The target is an anti-anti-sigma factor from Georgenia, possibly just one domain of it.

Target sequence: MAPRTARRTAIISTNPTTPGGHGVPVRKTLADLTDAGSVDLVVHEDRVLMVLSGAVDVVLTRELTDAAHAAVEAGKPVEVDTRGVTFIDSSTVATLAWLASRTDGQLRMIDPPDVVKFVLEVTRVGEIVDLVDDQGNPLPAE

Starting minibinder: SPRVDRMFANVIQKFAGATYDEIKSLRDRLADAIKSGDDKATAKLKKQLADVLGPLADAIQKVLANQ

A model of the two together, with the target as the first chain:
């Protein structure tokens, strides 16, 4: 586990970039910044997009739950972009399950990494989530 | 449903930080095994990750059954 401090304060609706906010050209020594998680919520007229990046874990629980509640309150189809996720913890899976249950099993998840797909399978949360690629096409069954 | 919402909030709180280091270690090793094409290690690590996630899976399914 990398000791993370500075980038754990990402604000859900006001932190639109996973690489933004830093300009330090230090290789992987900025693992804190590059592995730092973020949750961003973009509300469109016809849908809500939640963008998850990096390690989405206990440091971001409040931000994630706030974004999930706001997404449900918007009353629109919800998509979760997981393309940039490097890690999710148990509390994040539980939050996504809640979000999926509140969107009547119509939660679309964009191109999750293999380990995220496996976690969704094991917890059976994948049964109430539609996995799609970045074009919106259904991903093949694993 | 306010009751189901509270049940999920309880699960989220209960598992905040739970088994974090173990899951992260397994995630890293699983990613390496997949990248190297080591099917035996991949299967073993998937089983270990599934075992670690069992309590979470049970908790989530209990809540979903109460909808």
């Amino acid at each position: 586990m990398a000791p993370r401090t500075a980038r754990r304060t990402a604000i859900i609706s006001t932190n639109p970039t996973t690489p933004g906010g830093h300009g330090v050209p230090v290789r992987k020594t900025l693992a804190d910044l590059t592995d730092a998680g973020s949750v961003d919520l973009v509300v469109h007229e016809d849908r809500v997009l939640m963008v998850l990046s990096g390690a989405v874990d206990v440091v971001l629980t409040r931000e994630l739950t706030d974004a999930a509640h706001a997404a449900v309150e918007a009353g629109k189809p919800v998509e979760v972009d997981t393309r940039g996720v490097t890690f999710i913890d148990s509390s994040t899976v539980a939050t996504l399950a809640w979000l999926a249950s509140r969107t009547d099993g119509q939660l679309r998840m964009i191109d999750p990494p293999d380990v995220v797909k496996f976690v969704l399978e094991v917890t059976r949360v994948g049964e109430i989530v539609d996995l799609v690629d970045d074009q919106g096409n259904p991903l093949p069954a694993e | 449903s306010p009751r189901v919402d509270r049940m999920f909030a309880n699960v989220i709180q209960k598992f905040a930080g739970a088994t974090y280091d173990e899951i992260k270690s397994l995630r890293d090793r699983l990613a390496d095994a997949i990248k190297s094409g080591d099917d035996k290690a991949t299967a073993k690590l998937k089983k270990q990750l599934a075992d670690v996630l069992g309590p979470l899976a049970d908790a989530i399914q209990k809540v979903l059954a109460n909808q």

Nothing here was measured experimentally: all structures and effects on binding are computed predictions.

## Design 1: R27H and I60D

The baseline, or best design so far, is initially the starting minibinder. Its R27, in helix 2, hydrogen-bonds to the backbone of target T86 and lies against F87 and V115. Its I60, in helix 3, sits among target V93, A94, A97 and V125.

As far as predicted binding goes, the pair is severely detrimental. No reliable bound structure emerges. Burying aspartate in a nonpolar patch is a plausible cause, though the mutations are not tested separately.

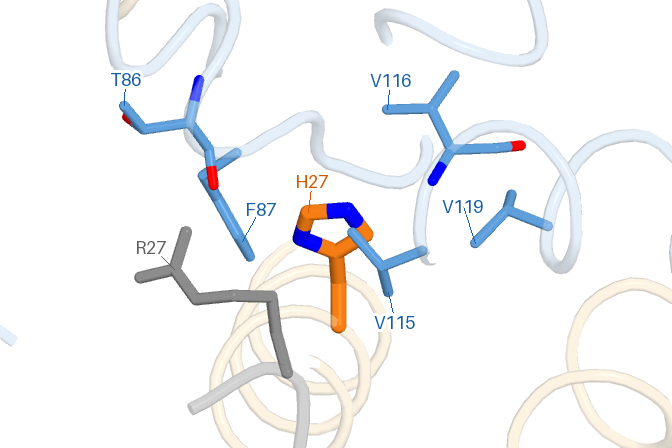
R27H overlaid on the baseline pose near target T86, F87 and V115, with the old side chain gray, the new one orange and target residues blue. Dashes in these pictures mark polar contacts in a single prediction; only those that persist from model to model count as bonds in the text.

## Design 2: F8L

Binder F8, in helix 1, rests against target A97, W98 and S101.

The F8L variant looks like a far worse binder than the baseline, and the prediction cannot place it confidently. Leucine is still hydrophobic, so this site probably needs the size or flat face of the ring.

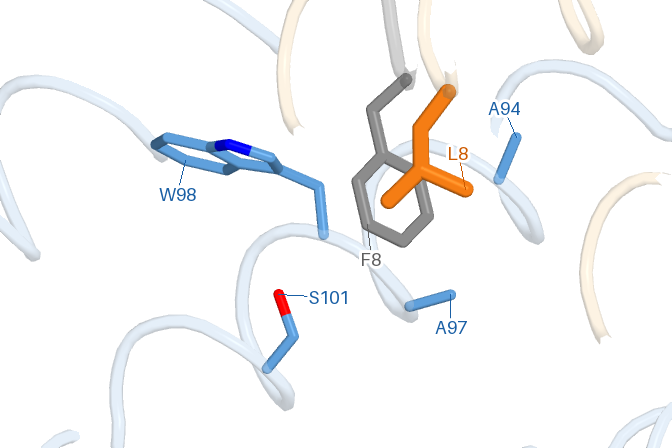
F8L overlaid on the baseline pose beside target A97, W98 and S101.

## Design 3: K46W

Binder K46, in helix 3, lies against target F118.

The computed outcome of K46W is a large loss of binding. Tryptophan still touches F118, and binder T19 gains a hydrogen bond to target S90, but binder I60 loses target A94. These distant changes suggest that the bulky ring shifts how the binder sits.

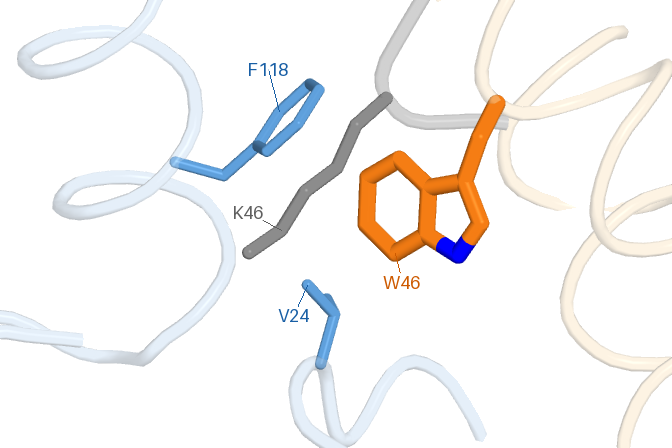
K46W with target V24 and F118.

## Design 4: I23Q

Binder I23, in helix 2, makes a nonpolar contact with target F87.

Relative to the baseline, predicted binding improves. Glutamine trades that contact for a hydrogen bond to target S90, which may suit a spot bordered by both a ring and a hydroxyl. I23Q enters the baseline.

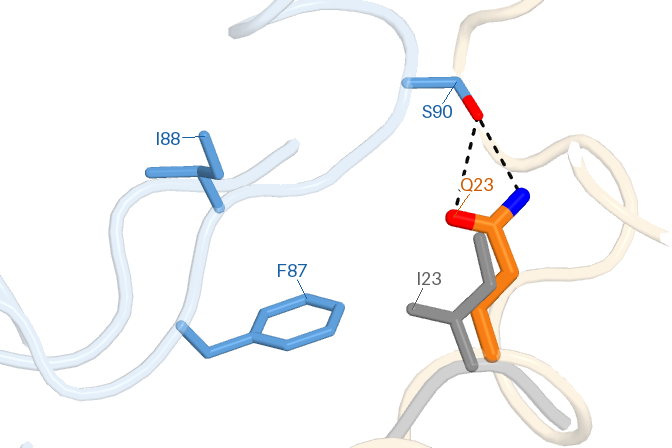
I23Q with target F87, I88 and S90.

## Design 5: L53M and A57M

Both positions are in binder helix 3. L53 touches target V119 and V122, while A57 touches target T123.

Predicted affinity turns out essentially unchanged. M53 keeps both valines, and M57 extends to target R124 as well as T123. Flexible methionines seem to fit without adding much, and neither is kept.

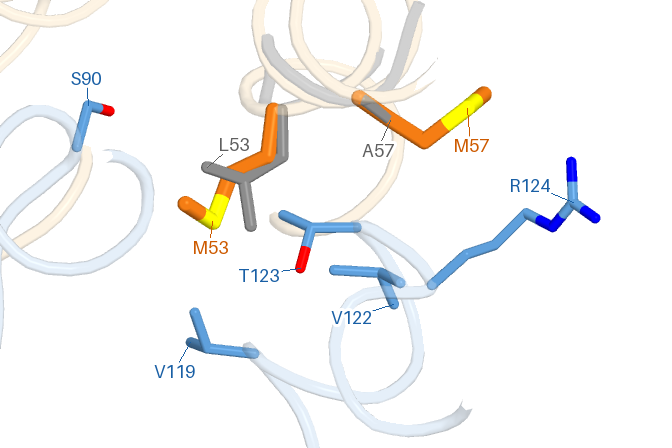
L53M and A57M with target V119, V122, T123 and R124.

## Design 6: K46R and A57K

These mutations alter binder helix 3 where K46 meets target F118 and A57 meets target T123.

For modelled binding, the pair is beneficial. R46 and K57 keep the same partners, so the contacts do not explain the gain, and neither mutation can take sole credit. Both join the baseline.

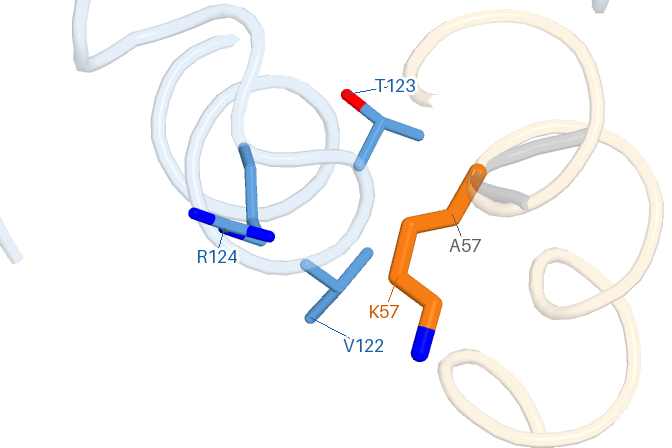
A57K with target V122, T123 and R124.

## Design 7: R46I

Binder R46 now provides the helix 3 contact with target F118.

The R46I variant is predicted to bind far worse than the baseline, with no dependable bound arrangement. Since tryptophan also fares badly, the position appears to prefer a long, flexible, positively charged side chain to a hydrophobic one.

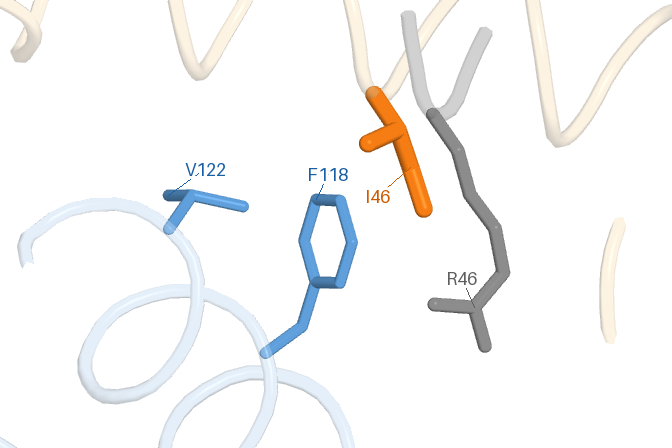
R46I overlaid on the baseline pose near target F118 and V122.

## Design 8: D5N

Binder D5, in helix 1, hydrogen-bonds to target W98 and forms a salt bridge with target R102.

The predicted outcome of D5N is a loss of binding. Asparagine keeps the bond to W98 but not the salt bridge, and binder Q67 loses its hydrogen bond to target S101. The two side chains are similar in shape, which points to the negative charge as the useful feature.

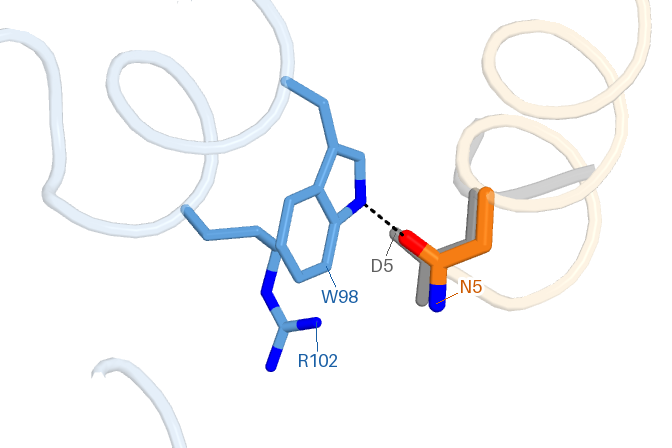
D5N with target W98 and R102.

## Design 9: A50L

Binder A50, in helix 3, sits against target V122.

Compared with the baseline, computed binding deteriorates. Leucine touches the same valine and finds no new partner. The helix may approach too closely here to accommodate a larger side chain comfortably.

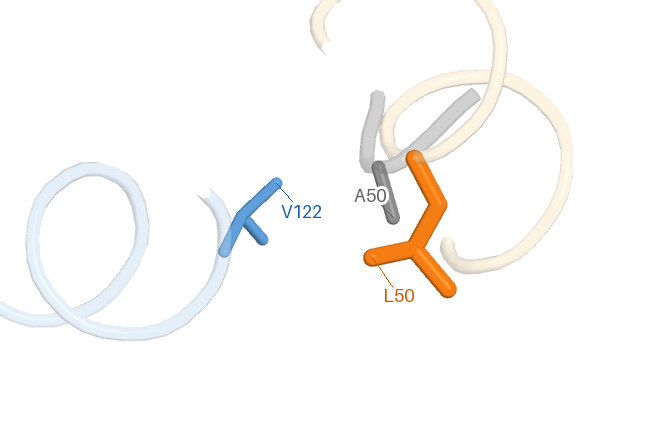
A50L with target V122.

## Design 10: K24I and Q67M

Binder K24, in helix 2, leans on target F87. Q67, at the binder's C-terminus, hydrogen-bonds to target S101.

Modelled affinity after these mutations is about the same. I24 retains F87, and M67 touches S101 without the hydrogen bond. Neither original polar group seems essential, unless opposing effects cancel. The baseline stands.

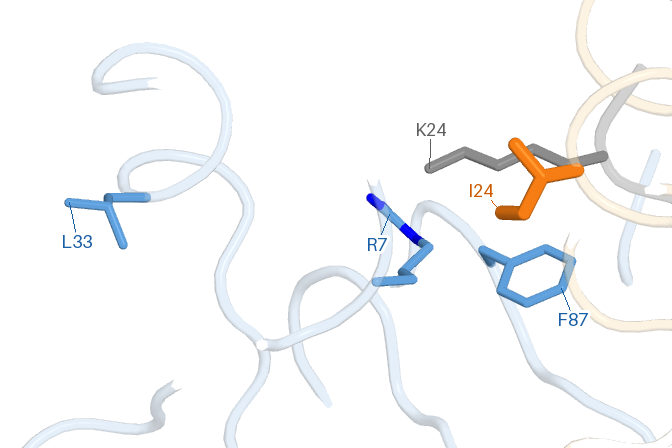
K24I with target R7, L33 and F87.

## Design 11: A18M and L53P

Binder A18, in a loop, only grazes target S90. L53, in helix 3, contacts target V119 and V122.

In terms of predicted binding, the combination is highly detrimental, and no confident complex is obtained. Proline is the likelier culprit, because it disrupts helical hydrogen bonding at a position facing the target. A contribution from A18M cannot be excluded.

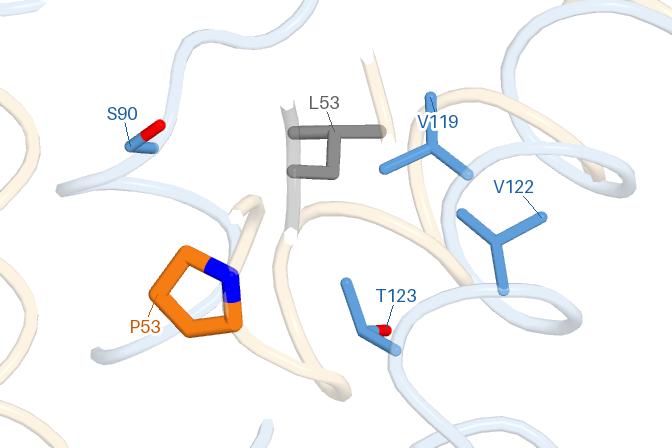
L53P overlaid on the baseline pose near target V119, V122 and T123.

## Design 12: R27Q

In the current baseline, binder R27 in helix 2 lies against target F87 and V115.

The R27Q variant looks like a better binder in the prediction. Glutamine keeps both contacts, adds target V119 and hydrogen-bonds to the backbone of target I88. Elsewhere, binder Q23 gains a bond to the target S90 backbone, binder L30 reaches target F118, and binder L53 reaches target T123. Binder F15 and L56 lose target S90 and T123, respectively.

A shorter, neutral side chain may settle more easily against this largely nonpolar surface while satisfying a backbone group. R27Q is carried forward.

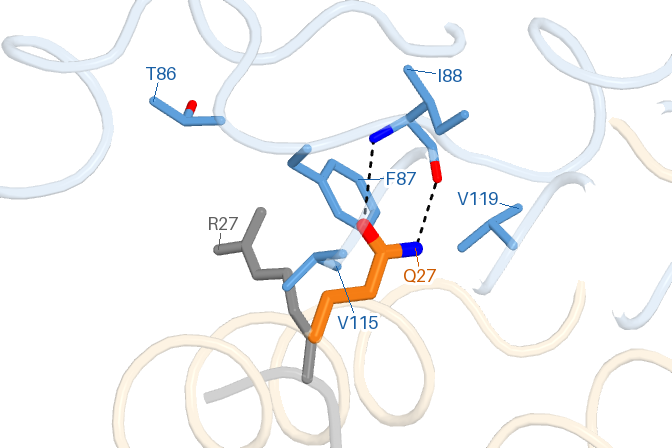
R27Q with target F87, I88, V115 and V119.

## Design 13: Q61R

Binder Q61, in helix 3, hydrogen-bonds to the backbone of target T123 and touches R124.

The computed outcome is no real change in binding. Arginine still touches R124, but loses the hydrogen bond and brings like charges together. Binder F15 regains target S90, while binder Q23 loses its bond to that residue's backbone. Binder L30 and I60 lose target F118 and V93, respectively. The contacts do not explain why this is tolerated, and Q61 stays.

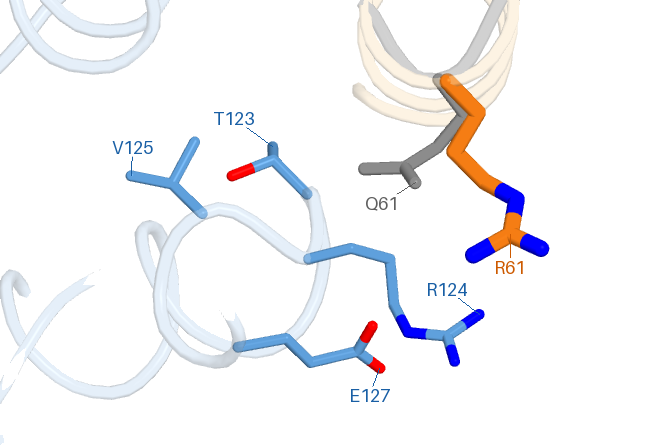
Q61R with target T123, R124 and E127.

## Design 14: Y20R and K57A

Binder Y20, in helix 2, hydrogen-bonds to target D57 and lies against D57, F87 and D89. Binder K57, in helix 3, touches target T123 and R124.

Against the baseline, predicted binding holds steady. R20 forms a salt bridge with target D57 and keeps F87, while binder A57 retains only T123. Binder F15 picks up target S90, but binder L30, I60 and Q61 lose their links to target F118, V93 and the T123 backbone, respectively. The salt bridge may offset those losses. Neither mutation is adopted.

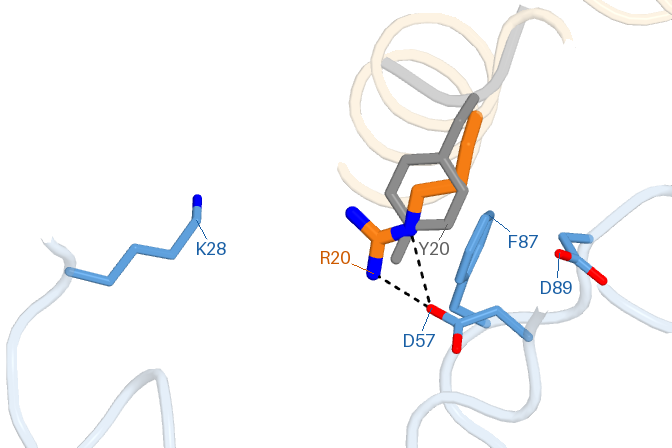
Y20R with target D57, F87 and D89.

## Design 15: Q23L

Binder Q23, in helix 2, now touches target F87 and hydrogen-bonds to both the side chain and backbone of target S90.

Predicted affinity following Q23L comes out about the same. Leucine keeps F87 and gives up the hydrogen bonds, while binder L49 gains contact with target V119 and V122. Nonpolar packing may compensate, so bonding to S90 appears dispensable in this background despite glutamine's earlier advantage over isoleucine. Q23 remains.

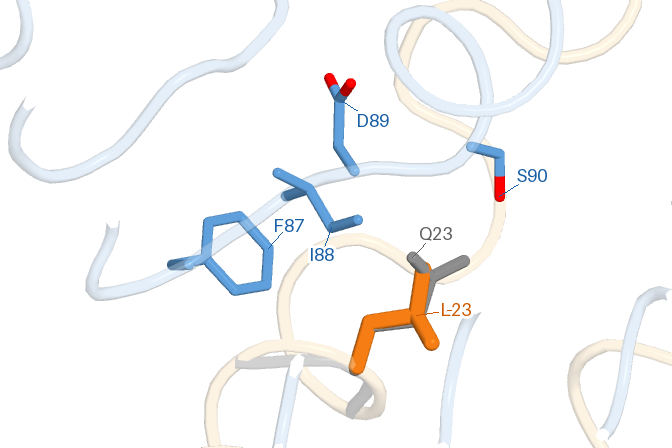
Q23L with target F87, I88 and S90.

## Design 16: A18D and V63T

Binder loop residue A18 scarcely reaches target S90, and V63, in helix 3, has no consistent target contact.

As far as computed binding goes, the pair is neutral. D18 and T63 stay just as peripheral, which probably explains the tolerance. Binder Q23 loses its bond to the target S90 backbone and binder L30 loses target F118, without evident cost. The baseline is unchanged.

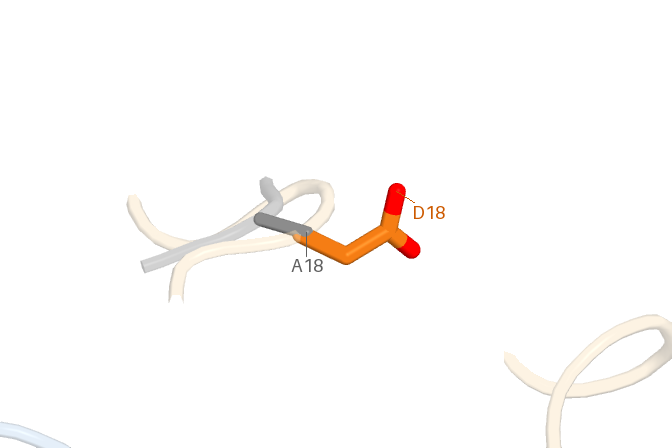
A18D, with no target residue near enough to be drawn.

## What the predictions favor

The best design overall is design 12, carrying I23Q, R27Q, K46R and A57K. It is predicted to bind far better than the starting minibinder, with a confidently modelled interface.

Final sequence: SPRVDRMFANVIQKFAGATYDEQKSLQDRLADAIKSGDDKATAKLRKQLADVLGPLKDAIQKVLANQ

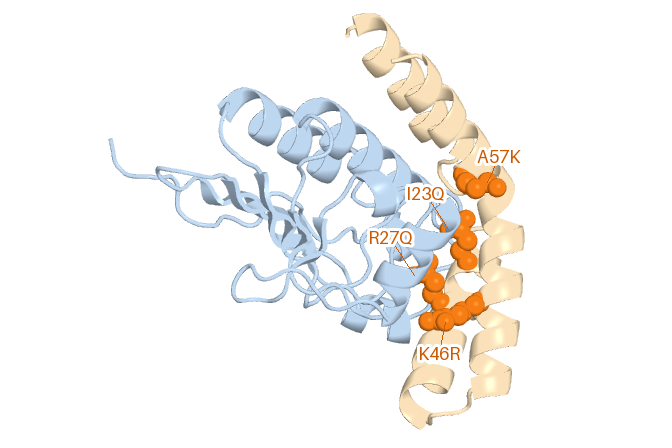
The final complex, with the target pale blue, the binder pale orange and side chains that differ from the start as orange spheres.

On binder helix 1, the predictions favor an aromatic ring at position 8 against target W98, and a negative charge at position 5 beside target R102. On helix 2, they favor glutamine at 27, where it can both pack against the target and bond to its I88 backbone. Position 23 does comparably well with glutamine or leucine beside target F87.

On helix 3, the predictions favor arginine or lysine at 46 against target F118, and a small residue at 50 against target V122. The best design pairs R46 with K57, whose separate value is unresolved. Hydrophobic side chains at 53 and 60 cover the target's valine-rich surface. Binder positions 20, 24, 61 and 67 look more permissive, though mostly on evidence from paired mutations.

The changes to avoid are leucine at 8 or 50, removal of the charge at 5, and tryptophan or isoleucine at 46. Proline at 53 and aspartate at 60 are also suspect, although each was tried only alongside another mutation.